Biochemist: The target is a RelE/ParE family toxin from a type II toxin-antitoxin system in Ottowia: MEASLLMRTSTDTVKPKKELKFCCDAARDELMSLPVDIRKAFGEQFRRVQWGQLPDRVEWFETVGPKVLQMGVRDAHSWYRAMYIQSYPEAIYALHFFQKKTNQTPQRNIDIARKRLSDLNAERTKGRK

The starting design is a 63-residue minibinder: QKKMSLKDLIIAKKEVYRILNYVYLKYVRTPNGSEESERLYRELMRYWRIYKRLRRRIERRLQ

Predicted starting complex, target first:
């Protein structure tokens, strides 16, 4: 019982929030171009992801890369999407934000996210040596 | 065939979400391409399909 209590007070009660980064300036610019209510909604969903939970609306986009996910938020008129990867130890990386006009994710968005993930991985490898 | 109640669907969806999130956290820790990663991904997709089905059933009831 005492060991269990010590573990709760030292490890379980202080859970590090994982950092959120943009893979590139273009991804940040995409988010900043969205309506303010949509930016707030993405912030709420990324907070969940930063604490180790799945977003409310998720899709698996392994075609972009292993462990790539997409989250969705909406207003009264439109759905918006964010592709991201959480599996890296240092941070969650937001890859691409876009407005979705149809039920399907257009191939252009998959290609953008794939390119950015490739560039991110190249930059991560340089930093590691 | 007998349908689950709306209340039962909501409870089931919450339970599947907890399992889905637990499997997801294990999956993201595995090395890409490993047998464990592939096994967990298949398990993840199984629960994900169940979750989507429950969500659709709930949405239909609320129309």
């Amino acid at each position: 019982m005492e060991a269990s209590l010590l573990m709760r007070t030292s490890t379980d009660t202080v859970k590090p929030k994982k950092e959120l980064k943009f893979c590139c300036d273009a991804a940040r610019d995409e988010l900043m171009s969205l309506p303010v209510d949509i930016r707030k909604a993405f912030g709420e969903q990324f907070r969940r992801v930063q604490w180790g939970q799945l977003p409310d609306r998720v899709e698996w986009f392994e075609t972009v890369g292993p462990k790539v996910l997409q989250m969705g938020v909406r207003d009264a008129h439109s759905w918006y999407r964010a592709m991201y990867i959480q599996s890296y130890p240092e941070a969650i990386y937001a890859l691409h934000f876009f407005q979705k006009k149809t039920n399907q994710t257009p191939q252009r968005n998959i290609d953008i996210a794939r390119k950015r993930l490739s560039d991110l991985n190249a930059e991560r490898t340089k930093g590691r040596k | 065939q007998k349908k689950m109640s709306l209340k039962d669907l909501i409870i089931a969806k919450k339970e599947v979400y907890r399992i889905l999130n637990y499997v997801y956290l294990k999956y993201v820790r595995t090395p890409n391409g490993s047998e464990e990663s592939e096994r967990l991904y298949r398990e993840l997709m199984r629960y994900w399909r169940i979750y989507k089905r429950l969500r659709r059933r709930i949405e239909r009831r609320l129309q």

Where do they meet?

Structural biologist: Two binder helices and their connecting loop lie across the target's strands and loops. Target Leu54 and Trp60 offer hydrophobic surface, with Glu62, Lys67 and Gln86 among the polar partners. All structures and shifts in binding here are computed predictions, untested by experiment. Each trial edits the best design so far, called the baseline.

Biochemist: What does Leu20Phe do in the binder's first helix?

Structural biologist: It is predicted to be very harmful. Leucine rests against target Leu54, whereas phenylalanine leaves the binder without a reliable placement. The aromatic ring may be too bulky here.

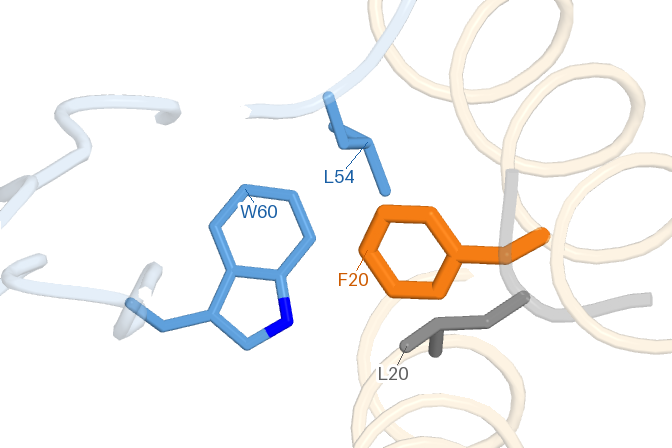
Leu20Phe near target Leu54 and Trp60, with the old side chain gray, the new one orange and target residues blue. Here and below, any dashes link polar atoms that lie close in one sampled model; only those that persist from model to model count as bonds in the text.

Biochemist: And Thr30Val, in the loop?

Structural biologist: That edit is predicted to be harmless, but brings no gain and is not kept. Both residues hydrogen-bond to target Lys67 through their backbone, which probably makes the threonine hydroxyl dispensable.

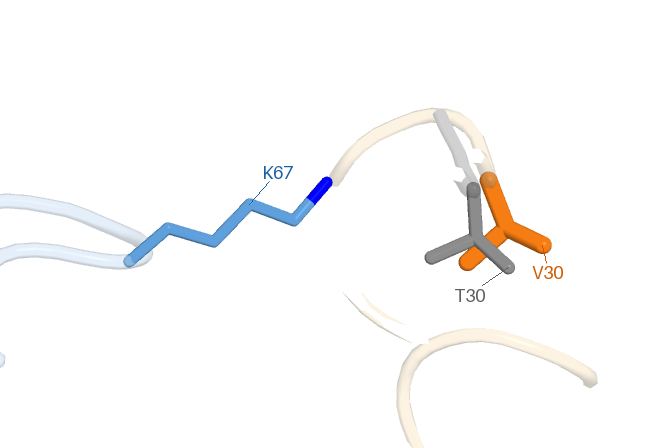
Thr30Val beside target Lys67.

Biochemist: How about Leu44Val, in the second helix?

Structural biologist: The prediction is that it is harmful. Leucine contacts target Trp60, and with valine no convincing complex emerges. A shorter, beta-branched side chain may reach the ring poorly or weaken the helix.

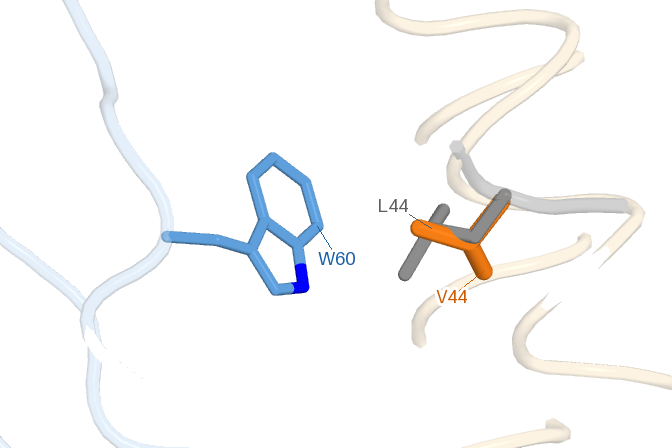
Leu44Val beside target Trp60.

Biochemist: What happens with Asn21Thr?

Structural biologist: It comes out as neutral, so asparagine stays. This first-helix residue hydrogen-bonds to the backbone of target Leu54, while threonine only grazes target Gly52, Gln53 and Leu54. That bond appears to be optional.

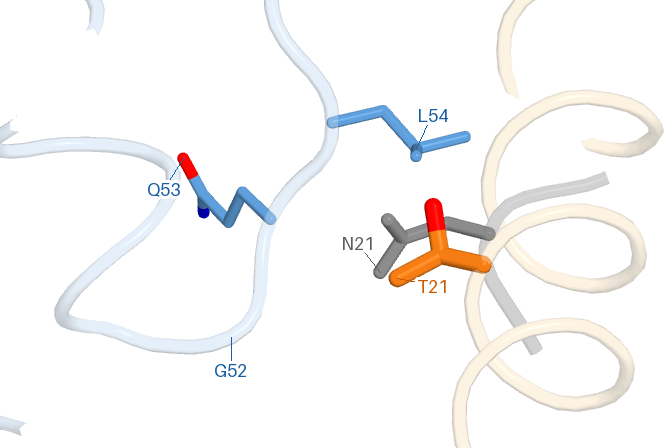
Asn21Thr with target Gly52, Gln53 and Leu54.

Biochemist: What about Val28Gln, near the end of that helix?

Structural biologist: It is predicted to be very helpful and becomes the baseline. Valine touches target Ser87; glutamine instead lies against target Lys67 and hydrogen-bonds to Gln86. Its length and amide seem suited to this polar patch. Changes elsewhere may contribute, including new hydrogen bonds from binder Tyr17 to target Gln53 and from binder Arg55 to the backbone of target Asp56.

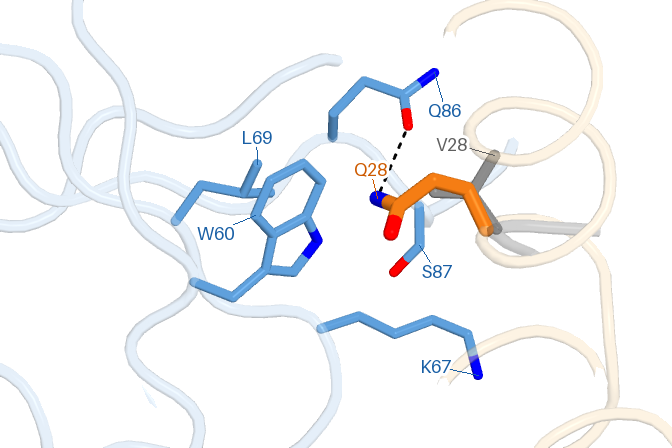
Val28Gln with target Lys67, Gln86 and Ser87.

Biochemist: And Gln28Arg at the same position?

Structural biologist: That is predicted to be harmful, so glutamine remains. Arginine also hydrogen-bonds to target Gln86, so that bond alone cannot explain glutamine's advantage. It leaves target Lys67 to lie against Gln86 and Ser87, perhaps because the positive charges repel.

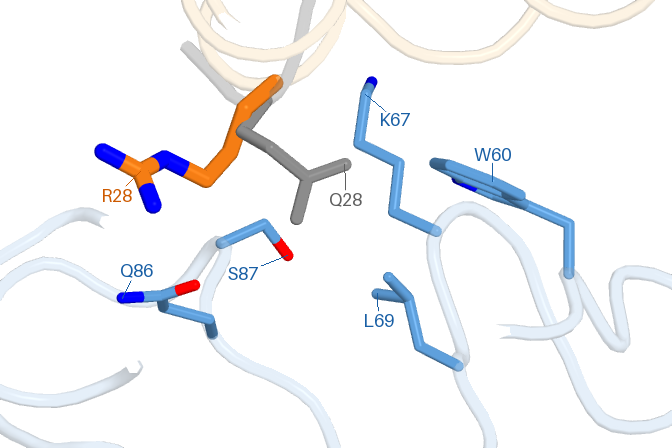
Gln28Arg with target Lys67, Gln86 and Ser87.

Biochemist: What does Arg57Ala do in the binder's second helix?

Structural biologist: A harmful effect is predicted. Neither side chain makes lasting contact with the target, so the contacts do not explain this result.

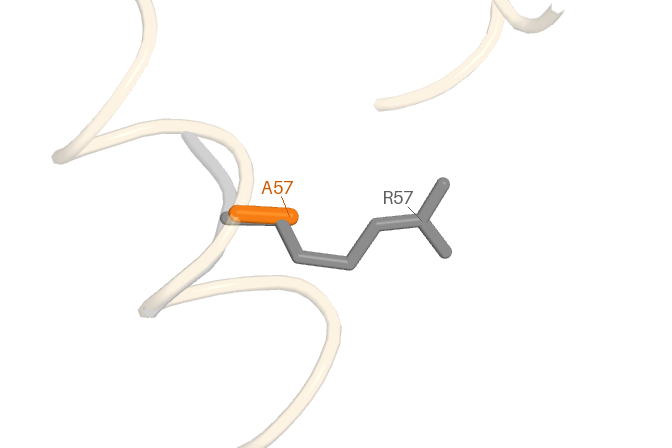
Arg57Ala on the binder, with no target residue close enough to draw.

Biochemist: How does Tyr41Phe fare on that helix?

Structural biologist: It is expected to be harmless, with no gain to carry forward. Either ring sits against target Trp60 and Glu62, suggesting that the hydroxyl adds little.

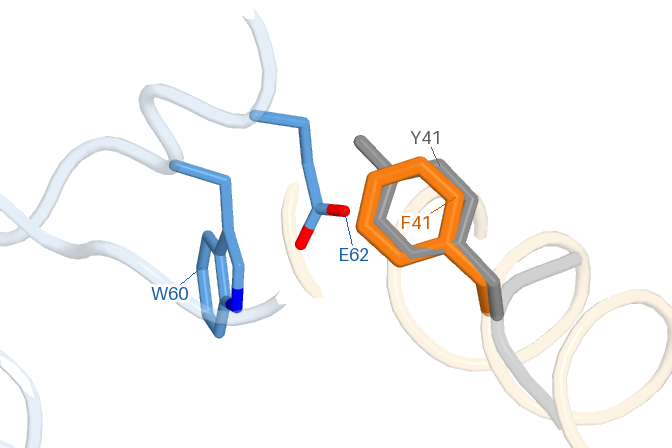
Tyr41Phe beside target Trp60 and Glu62.

Biochemist: Back on the first helix, what about Tyr24Asn?

Structural biologist: This edit is predicted to be helpful and joins Gln28 in the baseline. Going into this trial, tyrosine leans on target Leu54. Asparagine preserves that contact, and also touches and hydrogen-bonds to target Trp60. Binder Leu20 now reaches Trp60 too, so the smaller residue may let the helix settle closer, although binder Gln28 loses its hydrogen bond to target Gln86.

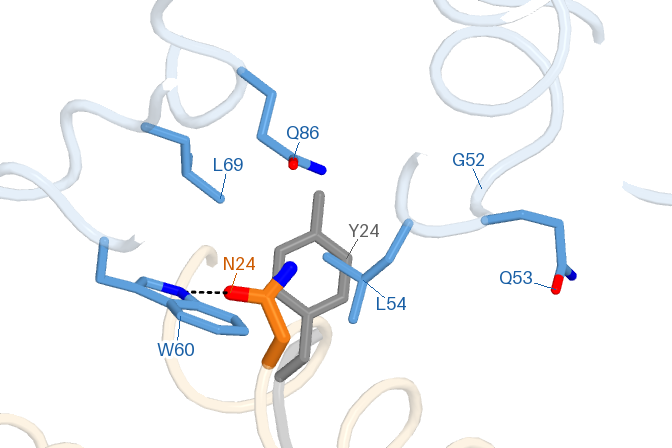
Tyr24Asn with target Leu54, Trp60 and Gln86.

Biochemist: What follows from Asn32Tyr in the loop?

Structural biologist: It is harmful in the predictions. Asparagine touches target Pro66 and hydrogen-bonds to Lys67. Tyrosine instead meets target Ser87, Tyr88 and Pro89, and the binder shifts, separating its Leu20 from target Leu54. The large ring may favor a placement that suits the rest of the interface less well.

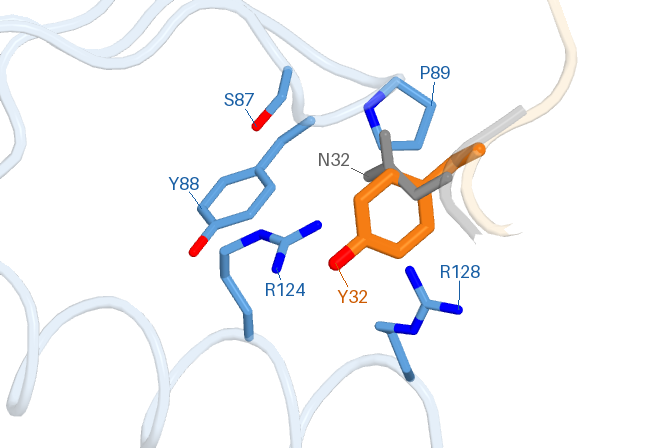
Asn32Tyr near target Ser87, Tyr88 and Pro89, with the old binder overlaid on the new pose.

Biochemist: And Leu25Asn, in the first helix?

Structural biologist: The predicted effect is neutral, and the baseline stands. Leucine's contact with target Gly52 gives way to a hydrogen bond with that residue's backbone, apparently an even exchange.

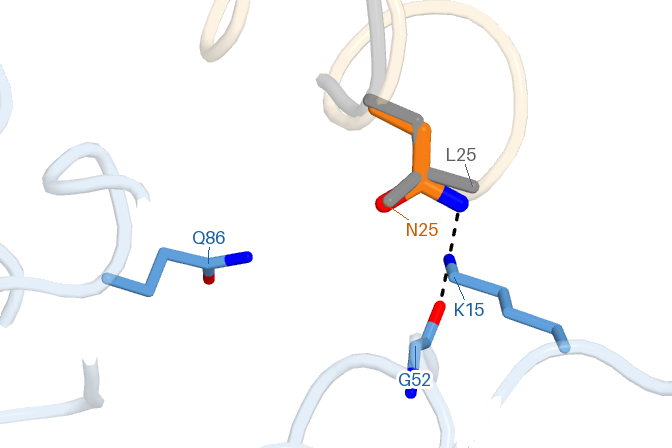
Leu25Asn with target Lys15, Gly52 and Gln86.

Biochemist: What does Asn24Pro do?

Structural biologist: It is predicted to be very harmful. Asparagine engages target Leu54 and Trp60, but the proline variant has no dependable bound arrangement. Proline lacks both the side-chain amide and the backbone hydrogen used in helical bonding, so it may distort the helix at the interface.

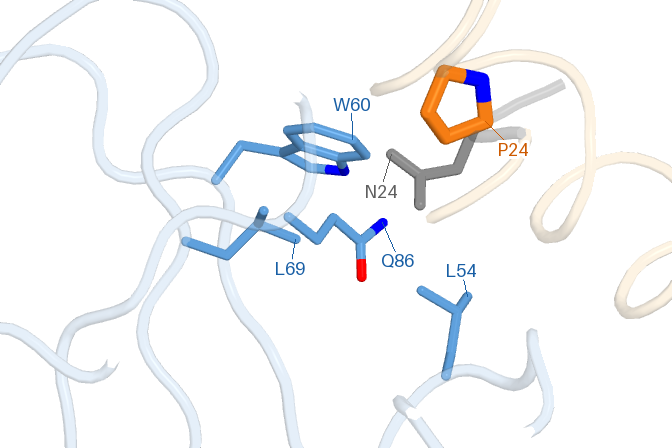
Asn24Pro with target Leu54, Trp60, Leu69 and Gln86.

Biochemist: How about Tyr17Leu, earlier in that helix?

Structural biologist: Harmless, by the prediction, though it is not adopted. Leucine gives up tyrosine's hydrogen bonds to target Arg48 and the Leu54 backbone, yet still nestles against Leu54. Hydrophobic contact may be enough here.

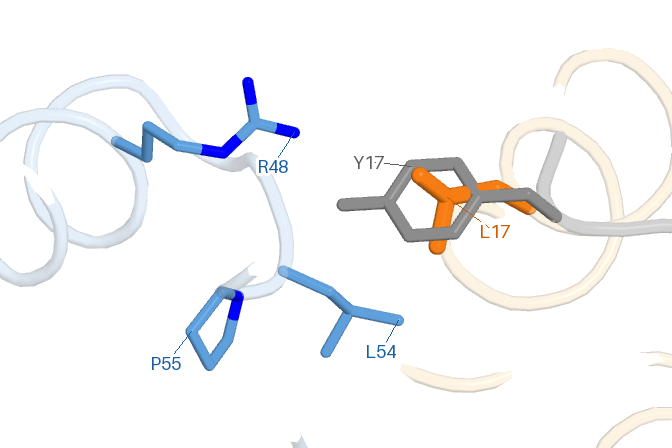
Tyr17Leu with target Arg48, Leu54 and Pro55.

Biochemist: And Tyr27His, toward the loop?

Structural biologist: The predicted harm is large. Tyrosine lies against target Glu62 and Lys67 and hydrogen-bonds to Glu62. Histidine bonds to Lys67 instead, the binder shifts, and its Leu20 contact and Asn24 hydrogen bond with target Trp60 disappear. Tyrosine's longer reach probably helps position the helix.

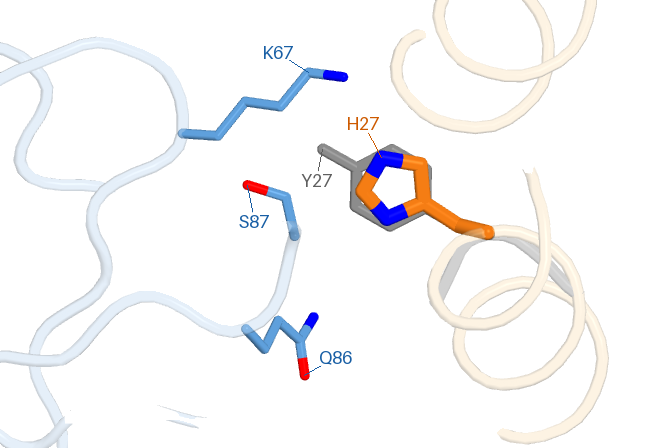
Tyr27His near target Lys67, Gln86 and Ser87, with the old binder overlaid on the new pose.

Biochemist: What happens with Leu20Glu?

Structural biologist: It too is predicted to be very harmful. Leucine now spans target Leu54 and Trp60, and with glutamate the binder cannot be placed reliably. Burying a charge there is probably costly. Together with the phenylalanine trial, this suggests that both shape and hydrophobicity matter.

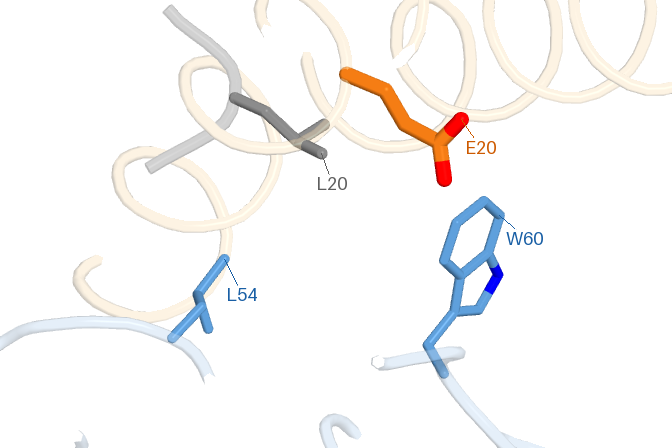
Leu20Glu beside target Leu54 and Trp60.

Biochemist: What about Trp48Ser, in the second helix?

Structural biologist: It is predicted to be helpful and enters the baseline. Tryptophan covers target Glu59 and Trp60 and hydrogen-bonds to the backbone of Val58. Serine only brushes Trp60, but binder Lys52 gains a salt bridge with target Glu59. Removing the bulky ring may give that charge pair room to form.

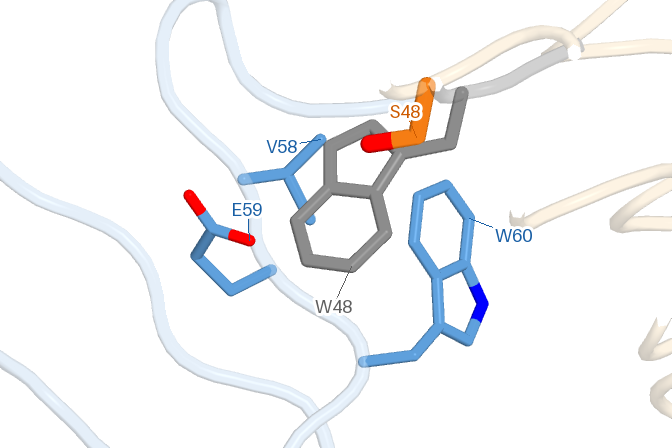
Trp48Ser with target Val58, Glu59 and Trp60.

Biochemist: Which design comes out best overall?

Structural biologist: The one combining Val28Gln, Tyr24Asn and Trp48Ser. It is predicted to be far better than the start, with a confidently modelled interface: QKKMSLKDLIIAKKEVYRILNYVNLKYQRTPNGSEESERLYRELMRYSRIYKRLRRRIERRLQ

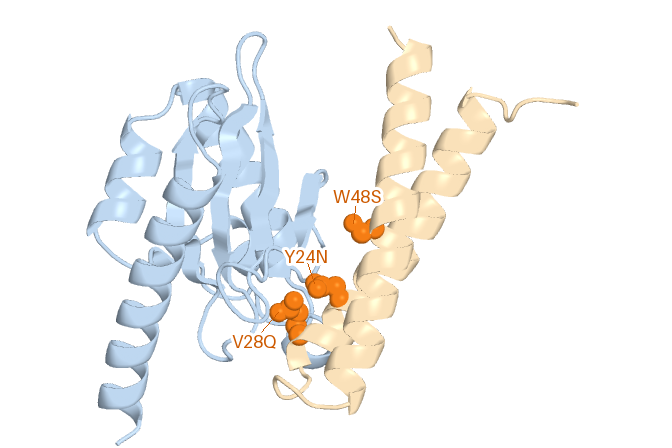
The final complex, with the target pale blue, the binder pale orange and the side chains changed by Tyr24Asn, Val28Gln and Trp48Ser as orange spheres.

Biochemist: So what does this target want from a binder?

Structural biologist: The predictions favor a close fit over target Leu54 and Trp60, with leucines at binder positions 20 and 44 and a compact, hydrogen-bonding asparagine at 24. Around target Glu62, Lys67 and Gln86, they favor tyrosine at binder position 27 and neutral amides at 28 and 32. At 48, a small serine is preferred to tryptophan, possibly because binder Lys52 can then pair with target Glu59. Binder positions 17, 21, 25, 30 and 41 each tolerate the edit tried.

The predictions argue against an aromatic ring or negative charge at 20, proline at 24, histidine at 27, arginine at 28, tyrosine at 32 and valine at 44. They also favor keeping binder Arg57, even though it has no steady partner on the target.